Student: Which surface of TsaE, a bacterial tRNA threonylcarbamoyladenosine biosynthesis protein, does this 71-residue minibinder cover? Here are the sequences.

Target: MKIIITNSPEETEILGQTIAGLLKKGDVVAFTGELGAGKTFLIKAICTELVVKEVVSSPTFTLIQEYRGRLPVYHFDLYRLKERDLFDLGYQEYFEGDGICLIEWADRAENLLPEDHIRIHMEYLEDISSDNFFKRMITLSGRKEFSSKL

Starting binder: MTRRERNAALGYELLEKIRALGASDEVIDRLTEAIENMEKGKPITLIVDFDDEDIAREFRRLVRKAARAAR

This is the structural model for those sequences.
């Protein structure tokens, strides 16, 4: 388990670049954390490093958005997920496909995630001052080779 | 006491608690460096690995507590 603390958007963006360099075909990345924790920001940073040219935004209404970068990117937002919607989506084809899956609100479908999925939990720490203290905590776990290389 | 000094003191309190829980020398060294940077107004990005999930959970709890106290 790796714990990362970032204290600016620039530091979180660099983390996204590093993560993108370690992702490979077949990876499923589960993002968890409260609204405003920075999940979509980190996903945008990852997608930029993967040379995604499309506008990256949370597919809250459609549940899945597909992008093309150096490899296919399947962006999920499960915030509004209803139980039967996942079966209608054919989610297994994405998990078993030729790209990577980036899943916001993945705790809504925890039991459906692959055993070897990568987990990224994000917390915006309470900070109401401009003083330099720990602002965002990011916990990474899952695929051992991924965690050890960060 | 300045805010920077107060924040560093909260960091050292966190450090001693995680040391008492048996955190690795690497974790202690990385956290110490971050607190020293905090004292100097330098970037404080921290990256630490935990093999023990119980220590990691307690570390996250202590970080949350320190951040609230730092306000």
């Amino acid at each position: 388990m790796k714990i990362i603390i970032t204290n600016s958007p620039e530091e979180t963006e660099i983390l996204g670049q590093t993560i993108a360099g370690l992702l490979k075909k077949g990876d499923v990345v589960a993002f968890t954390g409260e609204l405003g924790a920075g999940k979509t920001f980190l996903i945008k940073a990852i997608c930029t490093e993967l040379v995604v040219k499309e506008v990256v935004s949370s597919p809250t209404f459609t549940l899945i958005q597909e992008y093309r970068g150096r490899l296919p990117v399947y962006h999920f937002d499960l915030y509004r997920l209803k139980e039967r919607d996942l079966f209608d989506l054919g989610y297994q084809e994405y998990f078993e496909g030729d790209g990577i899956c980036l899943i916001e609100w993945a705790d809504r479908a925890e039991n459906l995630l692959p055993e070897d999925h990568i987990r990224i939990h994000m917390e915006y720490l309470e900070d109401i001052s401009s003083d330099n203290f720990f602002k965002r905590m990011i916990t990474l776990s899952g695929r051992k080779e991924f965690s050890s290389k960060l | 006491m300045t805010r920077r000094e107060r924040n560093a003191a909260l960091g050292y309190e966190l450090l001693e608690k995680i040391r008492a829980l048996g955190a690795s020398d690497e974790v202690i060294d990385r956290l110490t460096e971050a607190i020293e940077n905090m004292e100097k107004g330098k970037p404080i990005t921290l990256i630490v690995d935990f093999d023990d999930e119980d220590i990691a959970r307690e570390f996250r709890r202590l970080v949350r507590k320190a951040a609230r106290a730092a306000r």

Tutor: It covers the edge of a sheet and the patch beside it. Binder residues 46 to 50 form a strand that pairs with the target's Met1, Ile3 and Ile5. The binder's third helix lies over target Ile3, Ile5, Leu125 and Met137, while all three helices meet target Phe133. Every structure and outcome here is computed, with no measured affinity behind it.

Student: What does R4E do in the first helix?

Tutor: It is predicted to destabilize the complex. Neither Arg4 nor Glu4 holds a lasting contact with the target, so contacts don't explain this. Added negative charge may be unwelcome in a helix that approaches target Asp131.

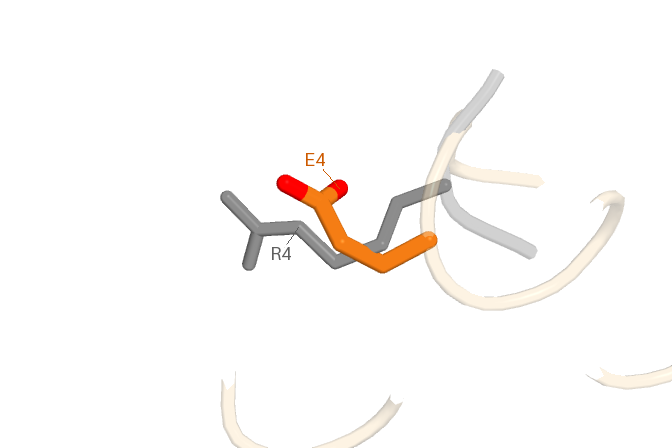
R4E, with no target residue near enough to draw; close-ups show the old side chain gray, the new one orange and target residues blue. Here and below, any dashes link polar atoms that lie close in one sampled model; the text counts only contacts that most of the models share.

Student: And R64M in the third helix?

Tutor: This mutation is predicted to destabilize the complex. Binder Arg64 forms a salt bridge with target Glu123 and rests on Met137. Methionine lies against Glu123, Leu125 and Met137 but has no charge to pair. Binder Arg60 takes up a bridge to Glu123, yet packing on target Ile3, Ile5 and Asn7 thins, so the replacement seems incomplete.

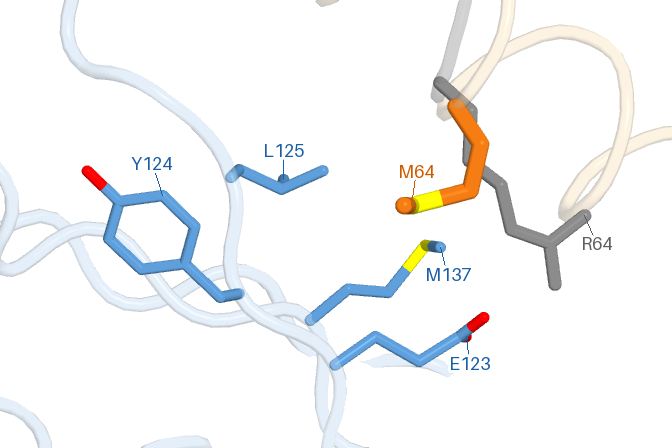
R64M with target Glu123, Tyr124, Leu125 and Met137.

Student: What about K42R, in the loop before the strand?

Tutor: Predicted stability is about the same, so the starting binder remains the best design so far. The backbone hydrogen bond from binder Lys42 to target Asn132 disappears and arginine finds no regular partner, suggesting that bond contributes little.

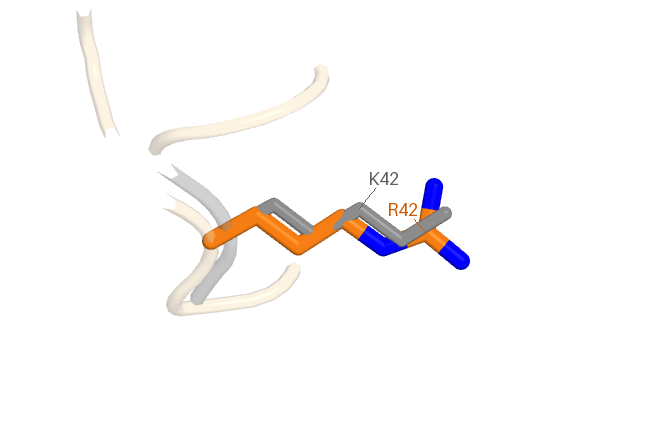
K42R, with no target residue near enough to draw.

Student: How does G11A fare?

Tutor: It is predicted to leave stability essentially unchanged. Gly11, in the binder's first helix, has no persistent target contact, and alanine's methyl only grazes target Phe133 and Phe134.

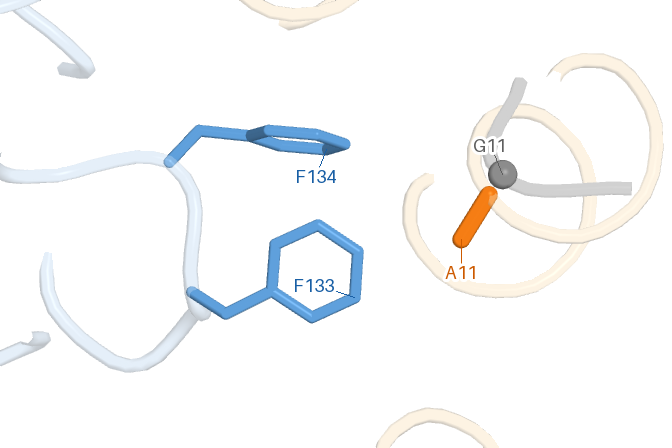
G11A with target Phe133 and Phe134.

Student: And A56V, early in the third helix?

Tutor: The predicted effect is neutral. Alanine brushes target Met1 and Ile3, whereas valine settles against Met1. Binder Arg60 gains a bridge to target Glu123 while Arg64 leaves target Met137, so gains and losses may cancel.

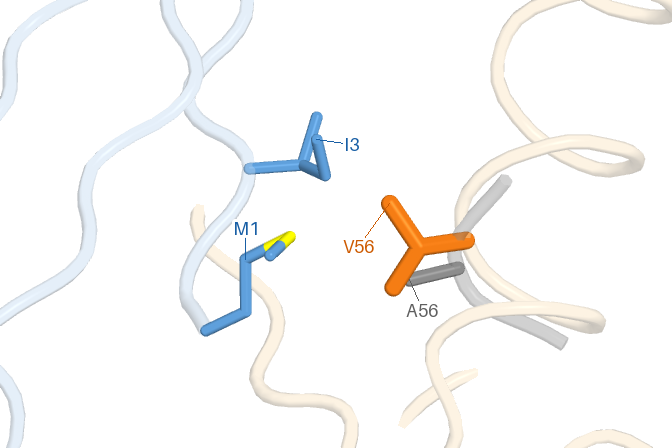
A56V with target Met1 and Ile3.

Student: What happens with F59W in that same helix?

Tutor: It is predicted to destabilize the complex severely. Binder Phe59 sits against target Ile3, but tryptophan keeps no stable target contact. Binder Met38 and Ile44 also come away from target Phe133. The larger ring probably fits poorly and shifts the surrounding fold.

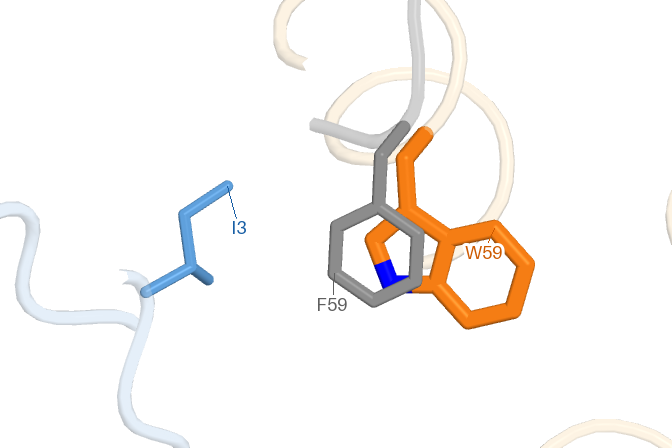
F59W with target Ile3.

Student: What does V48Q do in the binder's strand?

Tutor: The variant is predicted to destabilize the complex greatly. Val48 pairs its backbone with target Ile3 and packs against that side chain. With glutamine, no reliable bound arrangement emerges. A polar amide is plausibly hard to accommodate in such hydrophobic surroundings.

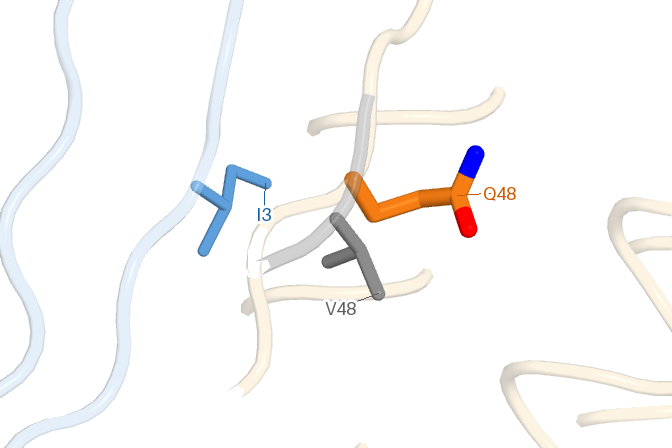
V48Q with target Ile3.

Student: And V48D?

Tutor: Aspartate is also predicted to destabilize the complex heavily, again leaving the binder's placement uncertain. Burying a charge beside target Ile3 would be costly, and aspartate is a poor strand former, which could undermine the pairing that valine supports.

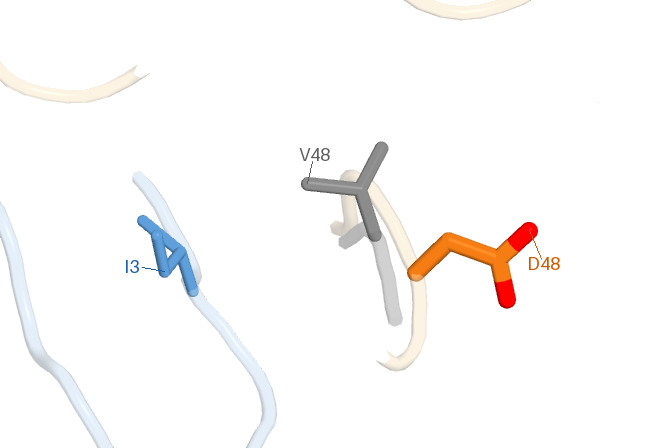
V48D with target Ile3.

Student: What about R64G?

Tutor: It is predicted to destabilize the complex. Glycine gives up the bridge to target Glu123 and the packing on Met137, and merely skims Leu125. As with methionine, binder Arg60 reaches Glu123 without making up the loss. Both variants suggest that position 64 benefits from its charge, and glycine may also loosen the helix.

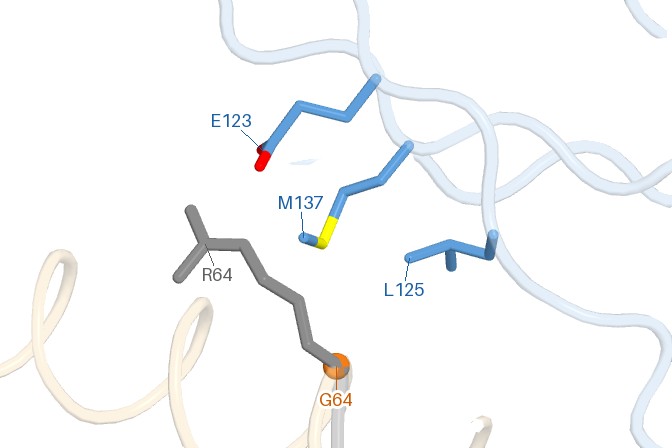
R64G with target Glu123, Leu125 and Met137.

Student: How about L31A in the second helix?

Tutor: This is predicted to destabilize the complex sharply, and no dependable binding mode is found. Binder Leu31 makes only glancing contact with target Phe134, too little to explain the result. It may instead support the binder's own core, where alanine would leave a cavity.

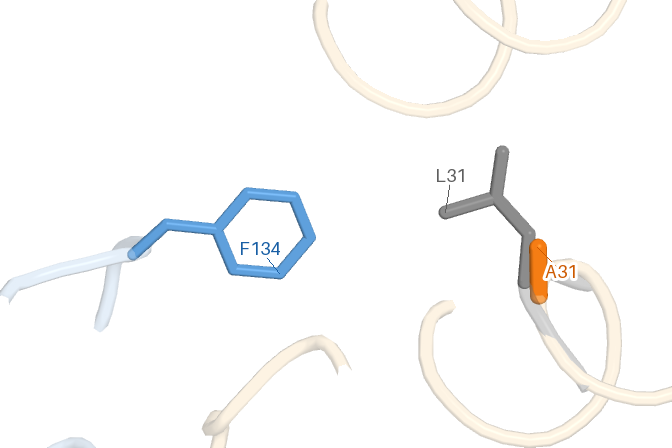
L31A, laid onto the earlier design's pose, with target Phe134.

Student: What does V48L give?

Tutor: It is predicted to stabilize the complex and becomes the best design so far. Leucine keeps the backbone pairing with target Ile3, though valine's side-chain packing there is lost. Binder Pro43 replaces Ile44 against target Asn7, Ile44 leaves target Phe133, and binder Ala67 eases off target Leu125. These contacts don't explain the gain. Unlike glutamine and aspartate, leucine is hydrophobic, and it may fill the binder's interior better than valine.

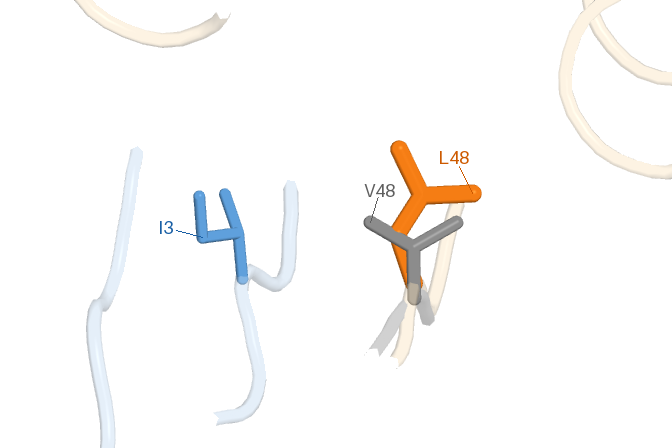
V48L with target Ile3.

Student: With Leu48 in place, what does D49L do next door?

Tutor: It is predicted to destabilize the complex substantially. Binder Asp49 both lies against target Lys2 and forms a salt bridge with it. Leucine retains only the packing, and binder Pro43 loses target Asn7. Charge pairing appears to be what matters on this face of the strand.

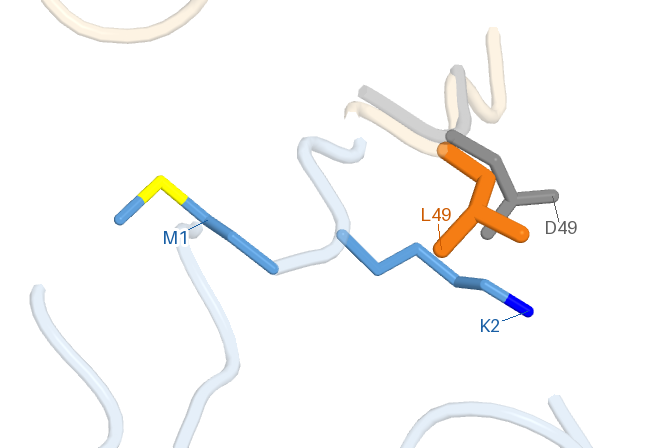
D49L with target Met1 and Lys2.

Student: And A67R, further along the third helix?

Tutor: The mutation is predicted to destabilize the complex by a wide margin. Alanine lightly touches target Leu125 and Glu126. Arginine packs against Leu125 and Phe134 and bridges to Glu126, while binder Pro43 loses target Asn7. The new contacts look attractive and don't account for the outcome, but a long charged side chain may crowd a hydrophobic spot.

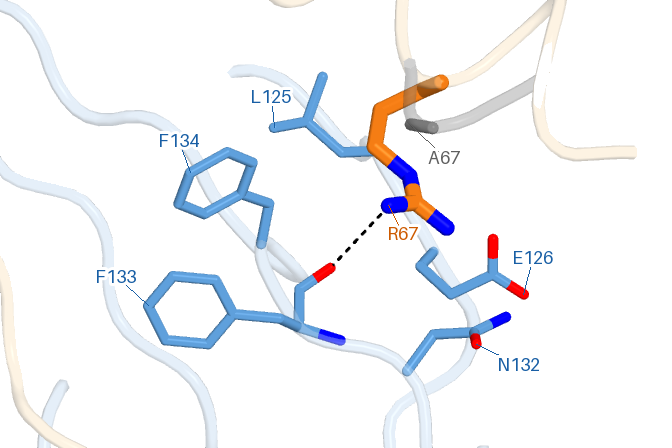
A67R with target Leu125, Glu126, Asn132, Phe133 and Phe134.

Student: What comes of R60W?

Tutor: It is predicted to destabilize the complex strongly. Binder Arg60 stretches across target Ile3 and Met137. Tryptophan keeps Met137 and hydrogen-bonds to Glu123 but abandons Ile3, and binder Val63 loses target Ile5. New packing around target Phe133 and Phe134 doesn't compensate, perhaps because the rigid ring lifts the helix from the target's first strand.

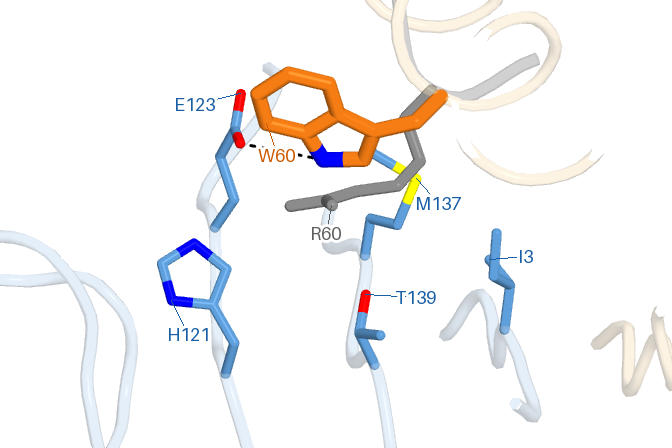
R60W with target Ile3, His121, Glu123, Met137 and Thr139.

Student: What about A70F near the binder's end?

Tutor: Stability is predicted to stay about level. Ala70 has no lasting target contact in the best design so far, and phenylalanine just brushes target Ser129 and Asn132. Binder Ala67 regains target Leu125, but the ring itself seems to find no pocket.

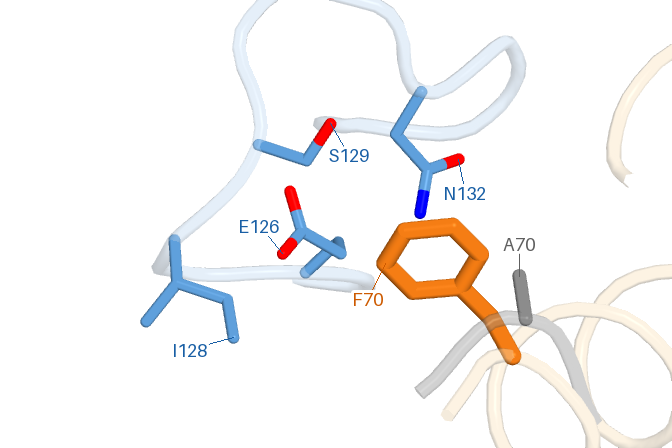
A70F with target Glu126, Ile128, Ser129 and Asn132.

Student: And I44V in the loop?

Tutor: No appreciable change is predicted. Both binder residues hydrogen-bond to target Asn7 through the backbone, an interaction that needs no particular side chain.

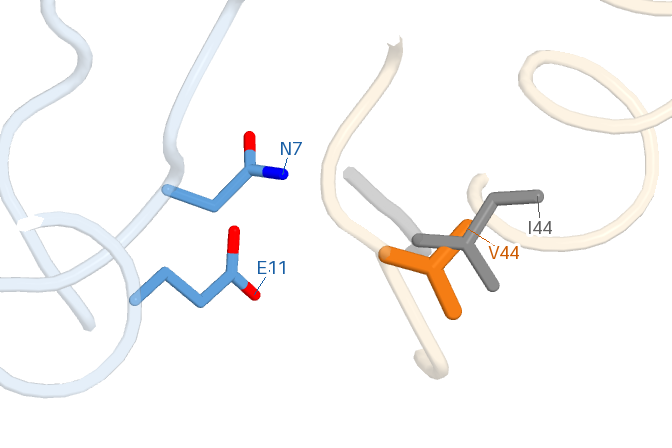
I44V with target Asn7 and Glu11.

Student: What does R4Y do?

Tutor: It is predicted to be roughly neutral. Tyrosine, like arginine, stays out of steady reach of the target, though binder Met38 gains packing on target Phe134. Since losing the positive charge is tolerated here, the earlier glutamate's cost may come from its negative charge.

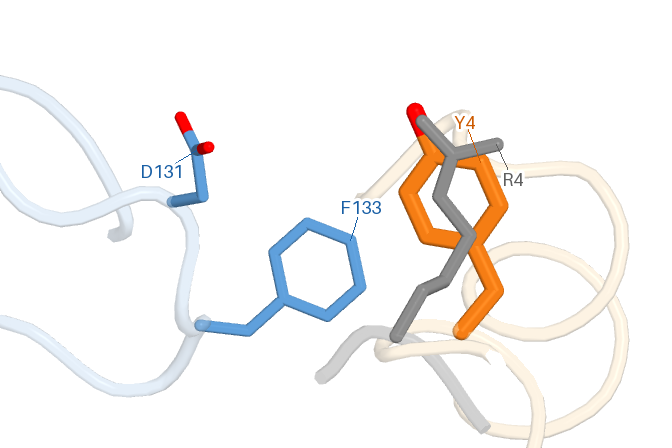
R4Y with target Asp131 and Phe133.

Student: How does I44R turn out?

Tutor: It is predicted to stabilize the complex, so it joins V48L in the best design so far. The backbone bond to target Asn7 persists. Binder Thr45 gains a backbone hydrogen bond to target Glu11 and binder Ala67 packs against target Leu125, while binder Phe59 loses target Ile5. Arginine forms no salt bridge itself, but its charge may suit the neighborhood of Glu11 in a way isoleucine and valine cannot.

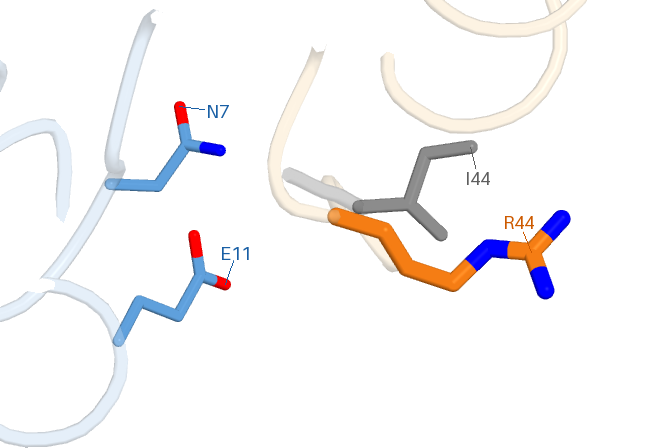
I44R with target Asn7 and Glu11.

Student: And N7S in the binder's first helix?

Tutor: The complex is predicted to be about as stable as before, so the mutation is not kept. The binder's Asn7 only grazes target Phe133, and serine similarly skims Asn132 and Phe133. Either small polar residue seems adequate at this rim.

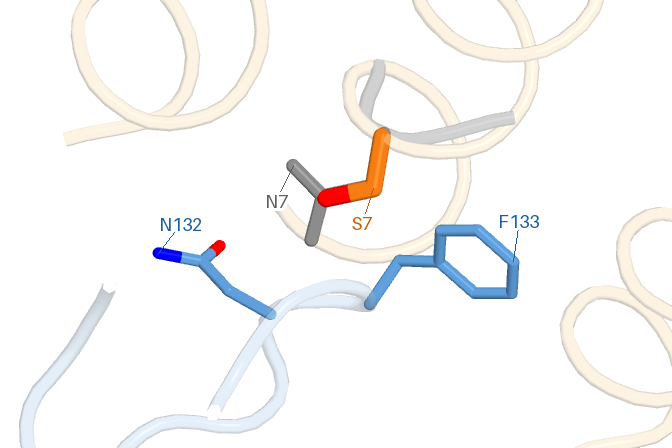
N7S with target Asn132 and Phe133.

Student: Which design comes out best overall?

Tutor: The one carrying V48L+I44R. Its complex is predicted to be much more stable than the starting one, and its interface is modelled with confidence.

Final binder: MTRRERNAALGYELLEKIRALGASDEVIDRLTEAIENMEKGKPRTLILDFDDEDIAREFRRLVRKAARAAR

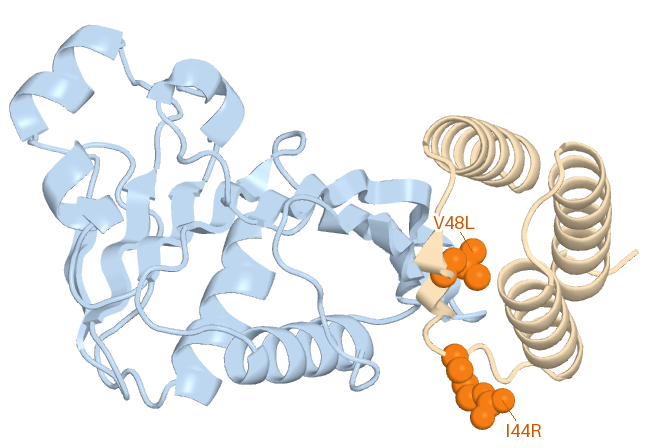
The whole final complex, with the target pale blue, the binder pale orange and the side chains that differ from the start as orange spheres.

Student: So what does this target want from a binder?

Tutor: The predictions favor a paired strand, with binder Leu46, Leu48 and Phe50 bonding through their backbones to target Ile5, Ile3 and Met1. Position 48 needs a hydrophobic side chain, with leucine the best tried, while Asp49 answers target Lys2. In the preceding loop, arginine is favored at 44, with Thr45 bonding to target Glu11.

Along the third helix, they favor Phe59 and the flexible Arg60 over target Ile3, Val63 on the hydrophobic patch, Arg64 paired with target Glu123, and small Ala67 against target Leu125. Binder Leu31 is worth retaining despite its faint contact.

They disfavor glutamine or aspartate at 48, glutamate at 4, tryptophan at 59 or 60, arginine at 67, and removing the charge at 49 or 64. Extra contacts alone are a poor guide, since this surface appears to reward side chains that fit without disturbing their neighbors.